The target is the transcriptional regulator MraZ from Dictyoglomus, possibly a single domain of it.

Target sequence: MFVGEYYHSLDEKGRLIVPNNFRQLLGETFYLTRGFERCLNIYTITDWNNFSEIISSFSPTDDLMRRLCRFWFSGSVQVTTDKLGRILIPSFLIDYAELYKDVVIIGAGRHIEIWAKERWEEFNKEENILESMKEINEKVSELWKR

Starting binder sequence: MSYTEKIKAALEELAELFEEYQELEDSDDGYYDSPEIKKAVRKIQIAKSELEDLIFEYIEAKKQ

Predicted structure:
């Protein structure tokens, strides 16, 4: 399980250190992907492969799922840490997640998220978290009624 | 509903929420301050978490 918040910044070449305890669970090579929230996600190779097989199984049948599949695969890059534990983030992913200032690296359970610090702080204020938990409860109730 | 049916429904919902978010983002210069954008992001976060849980449950169920 990936846990905690870590505060860093990109260097001049677009490299970001991955926290040591995360690297112990990830290994040296993993996937960097677009997150829907204008963040980046890090998945292990195993989890990325599993999600990708499932996602691609639905894409031939409608346009929305084809666009989702394209978004997922075109936004995914396999990356390897260097000897200092850094990854090079491609510029199109830096631009997508707006990683031009300070960066927050988040353990989100089964995956890692990389956020622009200002965006993370805005969306994850205590008030926003409580509202999100209320919406989760409502959604679970709806699924039970099916 | 089977796991695959639940996963497909969760993916469709996530894709719809993402498109709604992109439309709001395109039309709103105050991207971090808008209540509509904050709500859309919260919905995406919830749907993403649910999808991940379903996928992992499906994978674990297949190992049984």
């Amino acid at each position: 399980m990936f846990v905690g918040e870590y505060y860093h910044s990109l260097d001049e070449k677009g490299r970001l250190i991955v926290p040591n305890n995360f690297r112990q669970l990830l290994g040296e090579t993993f996937y960097l992907t677009r997150g829907f929230e204008r963040c980046l996600n890090i998945y292990t190779i195993t989890d990325w492969n599993n999600f990708s097989e499932i996602i691609s199984s639905f894409s031939p049948t409608d346009d929305l799922m084809r666009r989702l599949c394209r978004f997922w695969f075109s936004g995914s890059v396999q990356v390897t840490t260097d000897k200092l534990g850094r990854i090079l983030i491609p510029s199109f992913l830096i631009d997508y997640a707006e990683l031009y200032k300070d960066v927050v690296i988040i353990g989100a359970g089964r995956h890692i998220e990389i956020w622009a610090k200002e965006r993370w702080e805005e969306f994850n204020k205590e008030e926003n978290i409580l509202e999100s938990m209320k919406e989760i409860n409502e959604k679970v109730s709806e699924l039970w009624k099916r | 509903m089977s796991y695959t049916e639940k996963i497909k429904a969760a993916l469709e919902e996530l894709a719809e929420l993402f498109e709604e978010y992109q439309e709001l983002e395109d039309s709103d210069d105050g991207y971090y301050d808008s209540p509509e954008i904050k709500k859309a992001v919260r919905k995406i976060q919830i749907a993403k978490s649910e999808l991940e849980d379903l996928i992992f449950e499906y994978i674990e169920a297949k190992k049984q």

The site combines a hydrophobic surface (target F36, F51, I54, F58, M65, L68, F71 and W72) with a more charged region (target E37, R38, R119 and E122) that also includes F123. The 64-residue minibinder meets it with two helices joined by a loop. All structures and outcomes are computed, so each change in binding is predicted rather than measured. Each design is made from, and compared with, the best so far, called the incumbent, and its swaps are kept only where stated.

## Design 1: I7R/K48Y

The I7R/K48Y variant, set against the starting binder, is predicted to be weaker. Originally, binder I7 in helix 1 rests on target F58, and binder K48 in helix 2 forms salt bridges with target E37 and E113. The variant cannot be placed reliably on the target, so its contacts are unknown and neither swap can be singled out.

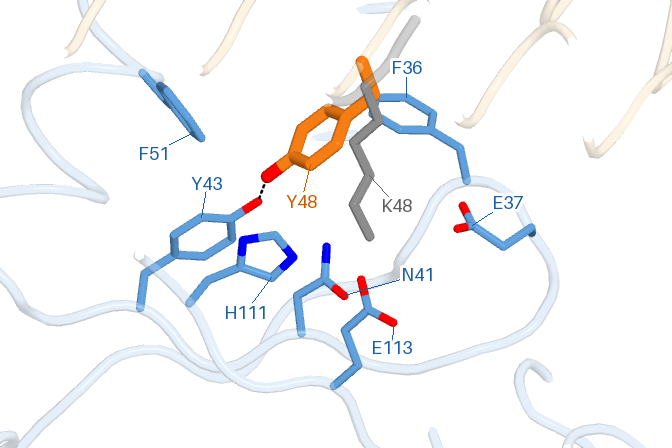
K48Y near target F36, E37, Y43 and E113, with the old side chain gray, the new one orange and target residues blue. The close-ups each come from a single predicted structure, whose polar contacts are dashed; a bond that most other predictions lack is treated as absent in the text.

## Design 2: K48F

With K48F, the binder is predicted to grip the target about the same. The lysine's salt bridges give way to ring packing against target F36 and H111, suggesting a roughly even trade.

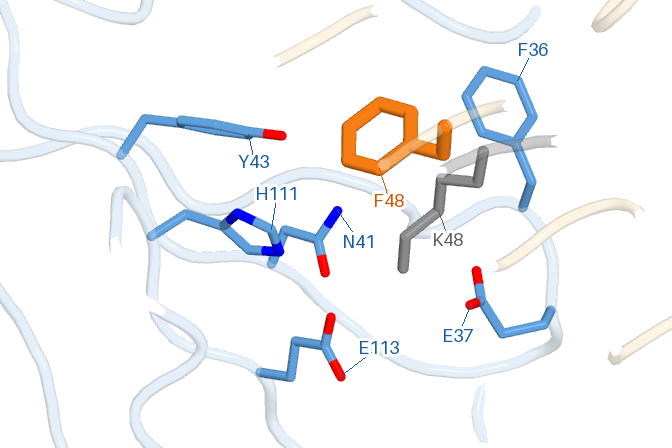
K48F with target F36, E37, H111 and E113.

## Design 3: F18Y

The F18Y variant is expected to bind less strongly. Either ring at this helix 1 position lies against target F36 and F71, so the contacts do not explain the loss. The added hydroxyl may be poorly accommodated among nonpolar neighbors.

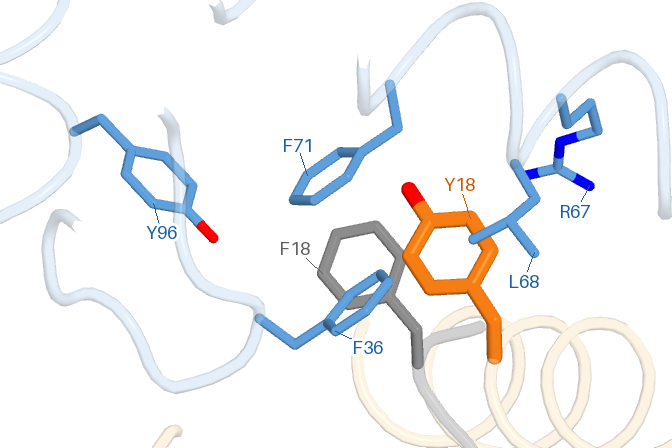
F18Y with target F36, L68 and F71.

## Design 4: I7D/K38N

Set against the incumbent, I7D/K38N is a far weaker binder in the prediction. The swaps replace the isoleucine touching target F58 and a helix 2 lysine that pairs with target E122 and leans on F123. No reliable pose emerges. As in design 1, a charge at binder position 7 may suit its aromatic neighbor badly, though neither design isolates this.

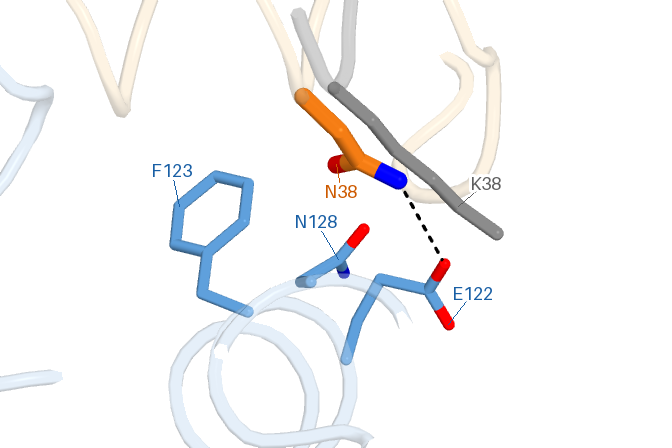
K38N with target E122, F123 and N128.

## Design 5: T4R

With T4R, the modelled binder grips the target better. Binder T4, early in helix 1, only grazes target F58, whereas arginine lies against that ring and hydrogen-bonds to target S57. Its long stem and polar tip plausibly account for the gain. Elsewhere, binder L11, L14 and K48 gain packing, while K48 loses its bridge to target E113. T4R is carried forward.

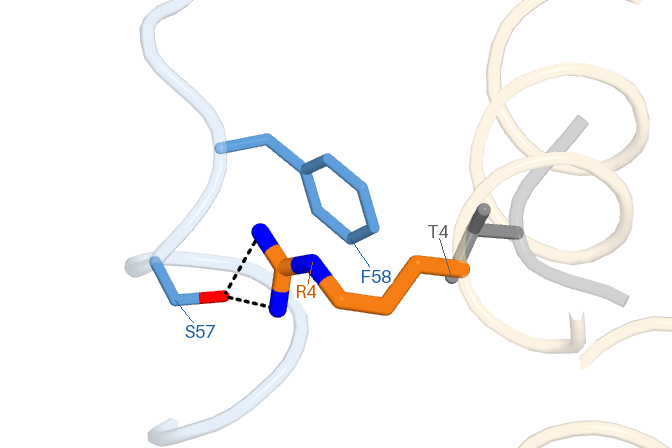
T4R with target S57 and F58.

## Design 6: L14Q/Y32D/L51I

The L14Q/Y32D/L51I variant is predicted to bind far less strongly. Binder L14 in helix 1 touches target F36, L68 and W72, but glutamine keeps only F36. L51I in helix 2 also loses target W72. In the loop, Y32D gives up packing and a hydrogen bond with target R119 and puts an acid near target E98. Lost hydrophobic contact and charge repulsion could both contribute.

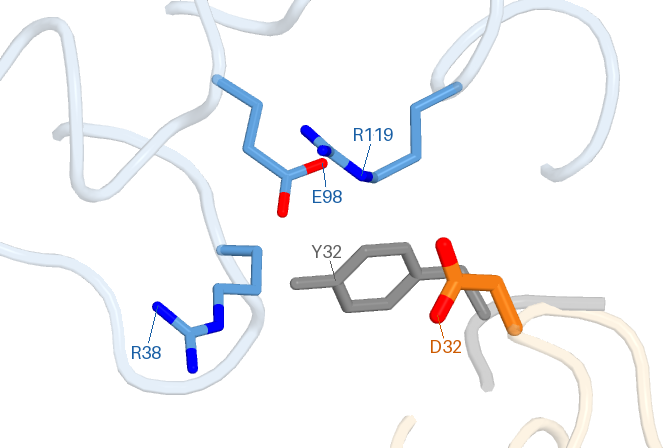
Y32D with target R38, E98 and R119.

## Design 7: Y32Q/K43R/K48N

The Y32Q/K43R/K48N variant is computed to be equivalent to the incumbent. Binder Q32 loses target R119, while R43, like the lysine before it, only brushes target E135. Binder N48 keeps target F36 but drops the salt bridge to E37. Neither lost interaction appears essential.

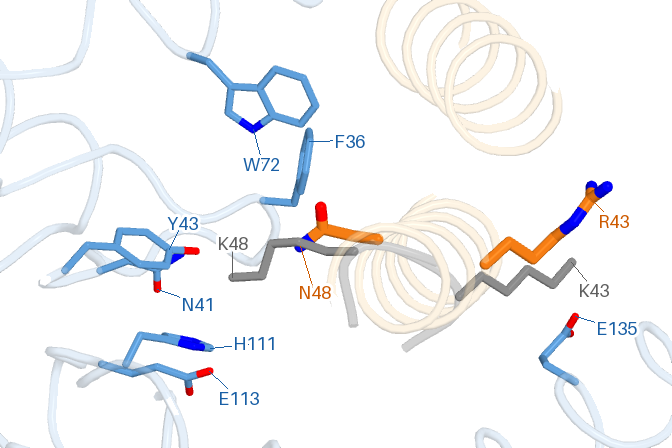
K48N and K43R with target F36, Y43, E113 and E135.

## Design 8: F18M/E52R

With F18M/E52R, the predicted grip is about the same. Methionine preserves the packing against target F36 and F71. Binder E52 in helix 2 hydrogen-bonds to target Y43 and rests on F51, whereas arginine scarcely reaches target F51 and A108. New helix 1 contacts with target L64 and L68 may offset the losses.

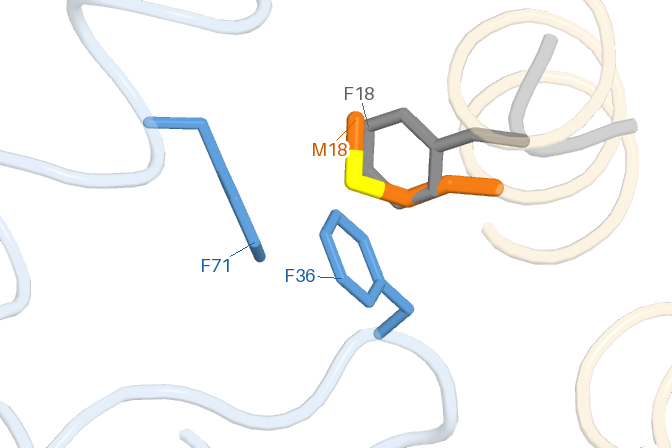
F18M with target F36 and F71.

## Design 9: K8F/E25Q

The K8F/E25Q variant is expected to bind as strongly as the incumbent. In helix 1, F8 keeps the lysine's contact with target F58 and adds M65, but binder L11 loses F58. E25Q removes a salt bridge to target R38. These effects may cancel, or each may be small.

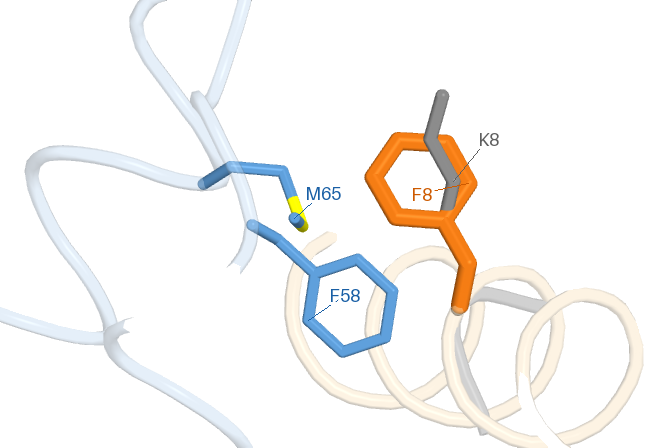
K8F with target F58 and M65.

## Design 10: R4K/E13A/I46V

Set against the incumbent, R4K/E13A/I46V is predicted to be an equivalent binder. Lysine only skims target S57 and F58, alanine loses a marginal contact with target K139, and valine no longer reaches target I136. Given design 5, the contacts leave unexplained why giving up the arginine costs so little.

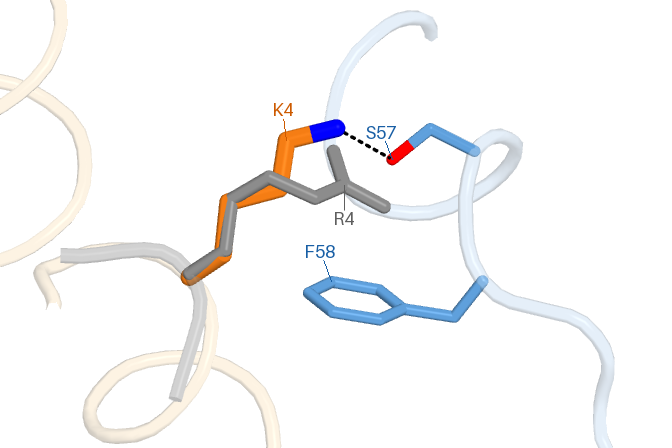
R4K with target S57 and F58.

## Design 11: F18H/K48Y

With F18H/K48Y, the binder is predicted to grip the target better. Binder H18 keeps target F36 and F71 and adds L68. Binder Y48 gives up the bridge to target E37 but retains F36, adds packing against F51, W72 and H111, and hydrogen-bonds to Y43. A ring with a polar tip seems well matched to this aromatic pocket, although the two swaps cannot be separated. The result also points toward I7R as the liability in design 1, albeit in a different background. Both swaps are carried forward.

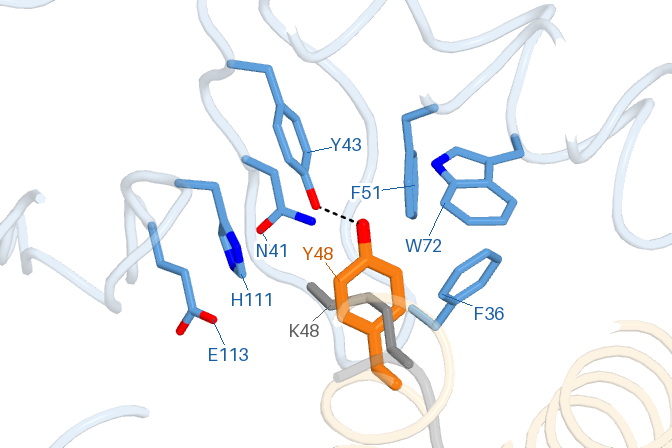
K48Y with target F36, Y43, F51, W72 and H111.

## Design 12: K43N/F56L

The K43N/F56L variant is expected to bind far less strongly. Binder F56 in helix 2 spans target D47, F51 and R110, whereas leucine reaches only R110. Binder L51 also loses target W72, and binder E52 its hydrogen bond to target Y43. Binder position 43 hardly meets the target before or after, making the missing ring the likelier cause.

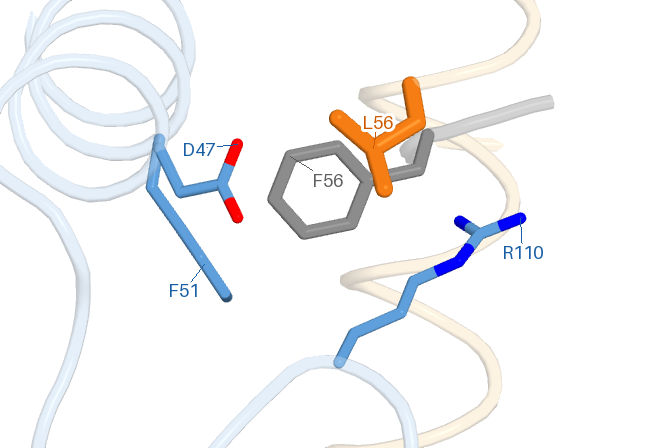
F56L with target D47, F51 and R110.

## Design 13: L11M/D33I/I55V

The L11M/D33I/I55V variant, set against the incumbent, is predicted to be a stronger binder. Binder M11 retains the leucine's contacts with target I55, F58 and M65 and extends to L68. In the loop, D33I removes a negative charge beside target E122 and adds packing against F123. Binder V55 keeps target F51 and I54 but loses target I55. Broader packing and relief of repulsion are both plausible causes. All three swaps are carried forward.

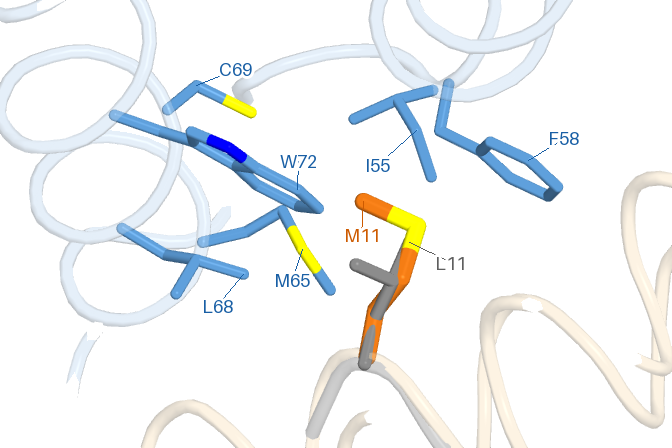
L11M with target I55, F58, M65 and L68.

## Design 14: Y21P/I37G

With Y21P/I37G, the modelled binder grips the target worse. Proline removes a hydrogen bond to target R119, and glycine a faint contact with target F123. Binder E25 also loses its bridge to target R38. Both new residues tend to destabilize helices, which may compound these losses.

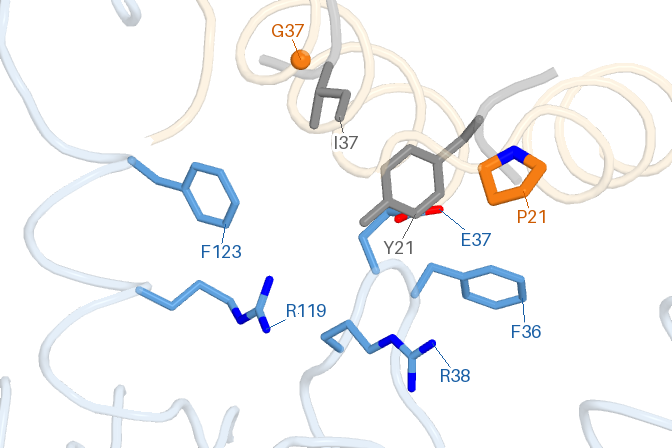
Y21P and I37G with target R38, R119 and F123.

## Design 15: L14F/I44F/F56N

The L14F/I44F/F56N variant is predicted to bind far less strongly. The new rings find no new partners: binder F14 still meets target F36 and L68, and binder F44 target F36 and E37. Binder N56 keeps target R110 but loses D47 and F51. The parallel with design 12 implicates position 56, though crowding by the added rings remains possible.

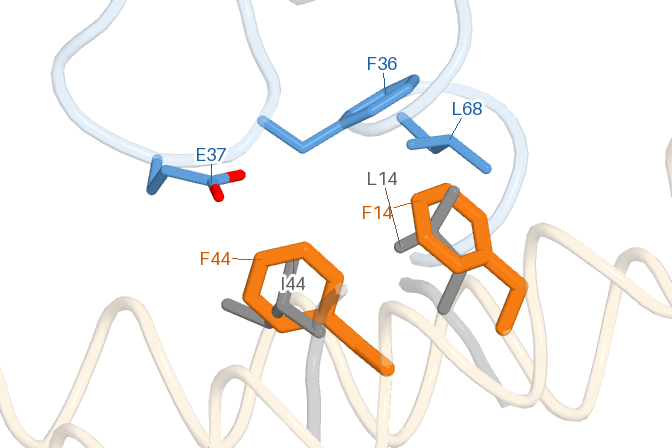
L14F and I44F with target F36, E37 and L68.

## Design 16: V41L

The V41L variant is computed to match the incumbent. Both side chains at this helix 2 position rest on target E37 and F123, so the extra bulk seems to add little. Binder D28 gains a salt bridge to target R119, while binder Y21 and R42 lose their polar contacts.

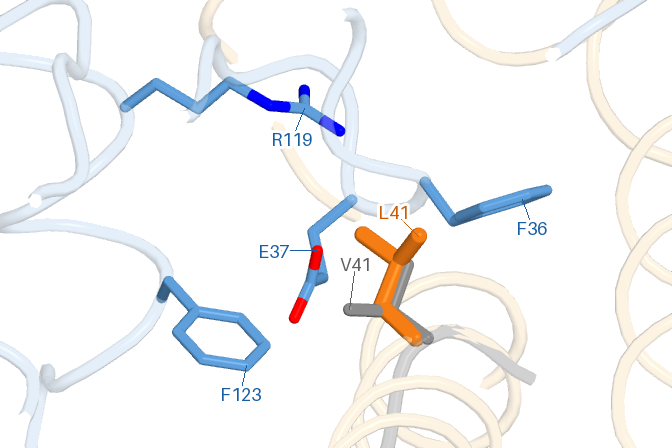
V41L with target E37, R119 and F123.

## The resulting binder

The best overall is design 13, which carries T4R/L11M/F18H/D33I/K48Y/I55V. It has a confidently modelled interface and is predicted to bind far more strongly than the starting binder.

Final sequence: MSYREKIKAAMEELAELHEEYQELEDSDDGYYISPEIKKAVRKIQIAYSELEDLVFEYIEAKKQ

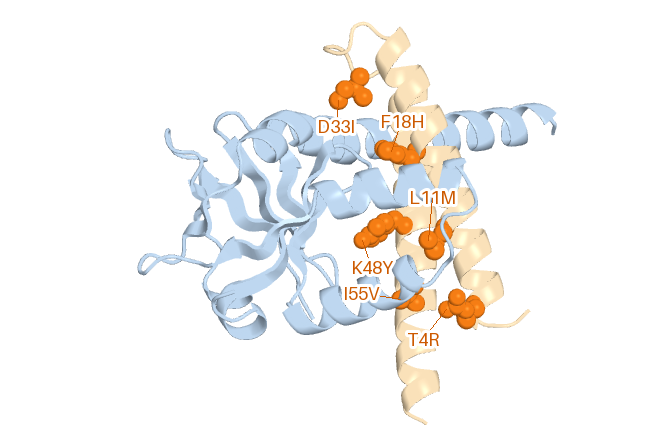
The final complex, with the target pale blue, the binder pale orange and side chains that differ from the start as orange spheres.

## What the predictions favor

The predictions favor broad coverage of the target's hydrophobic surface, though much of the evidence comes from combined swaps. On binder helix 1, this means a long basic residue at position 4 beside target S57 and F58, and nonpolar residues at 7, 11 and 14. Binder position 18, against target F36 and F71, accepts phenylalanine, methionine or histidine.

On binder helix 2, the favored arrangement has tyrosine at 48, reaching target Y43 and its aromatic neighbors, leucine at 51 against target W72, and phenylalanine at 56 across target D47, F51 and R110. In the loop, a nonpolar residue at 33 appears to suit target E122 and F123. The salt bridges from binder positions 25 and 48 seem replaceable.

The predictions disfavor tyrosine at binder position 18. Less directly, they argue against charge at 7, a polar residue at 14, acids at 32 and 33, proline or glycine within the helices, and loss of the ring at 56.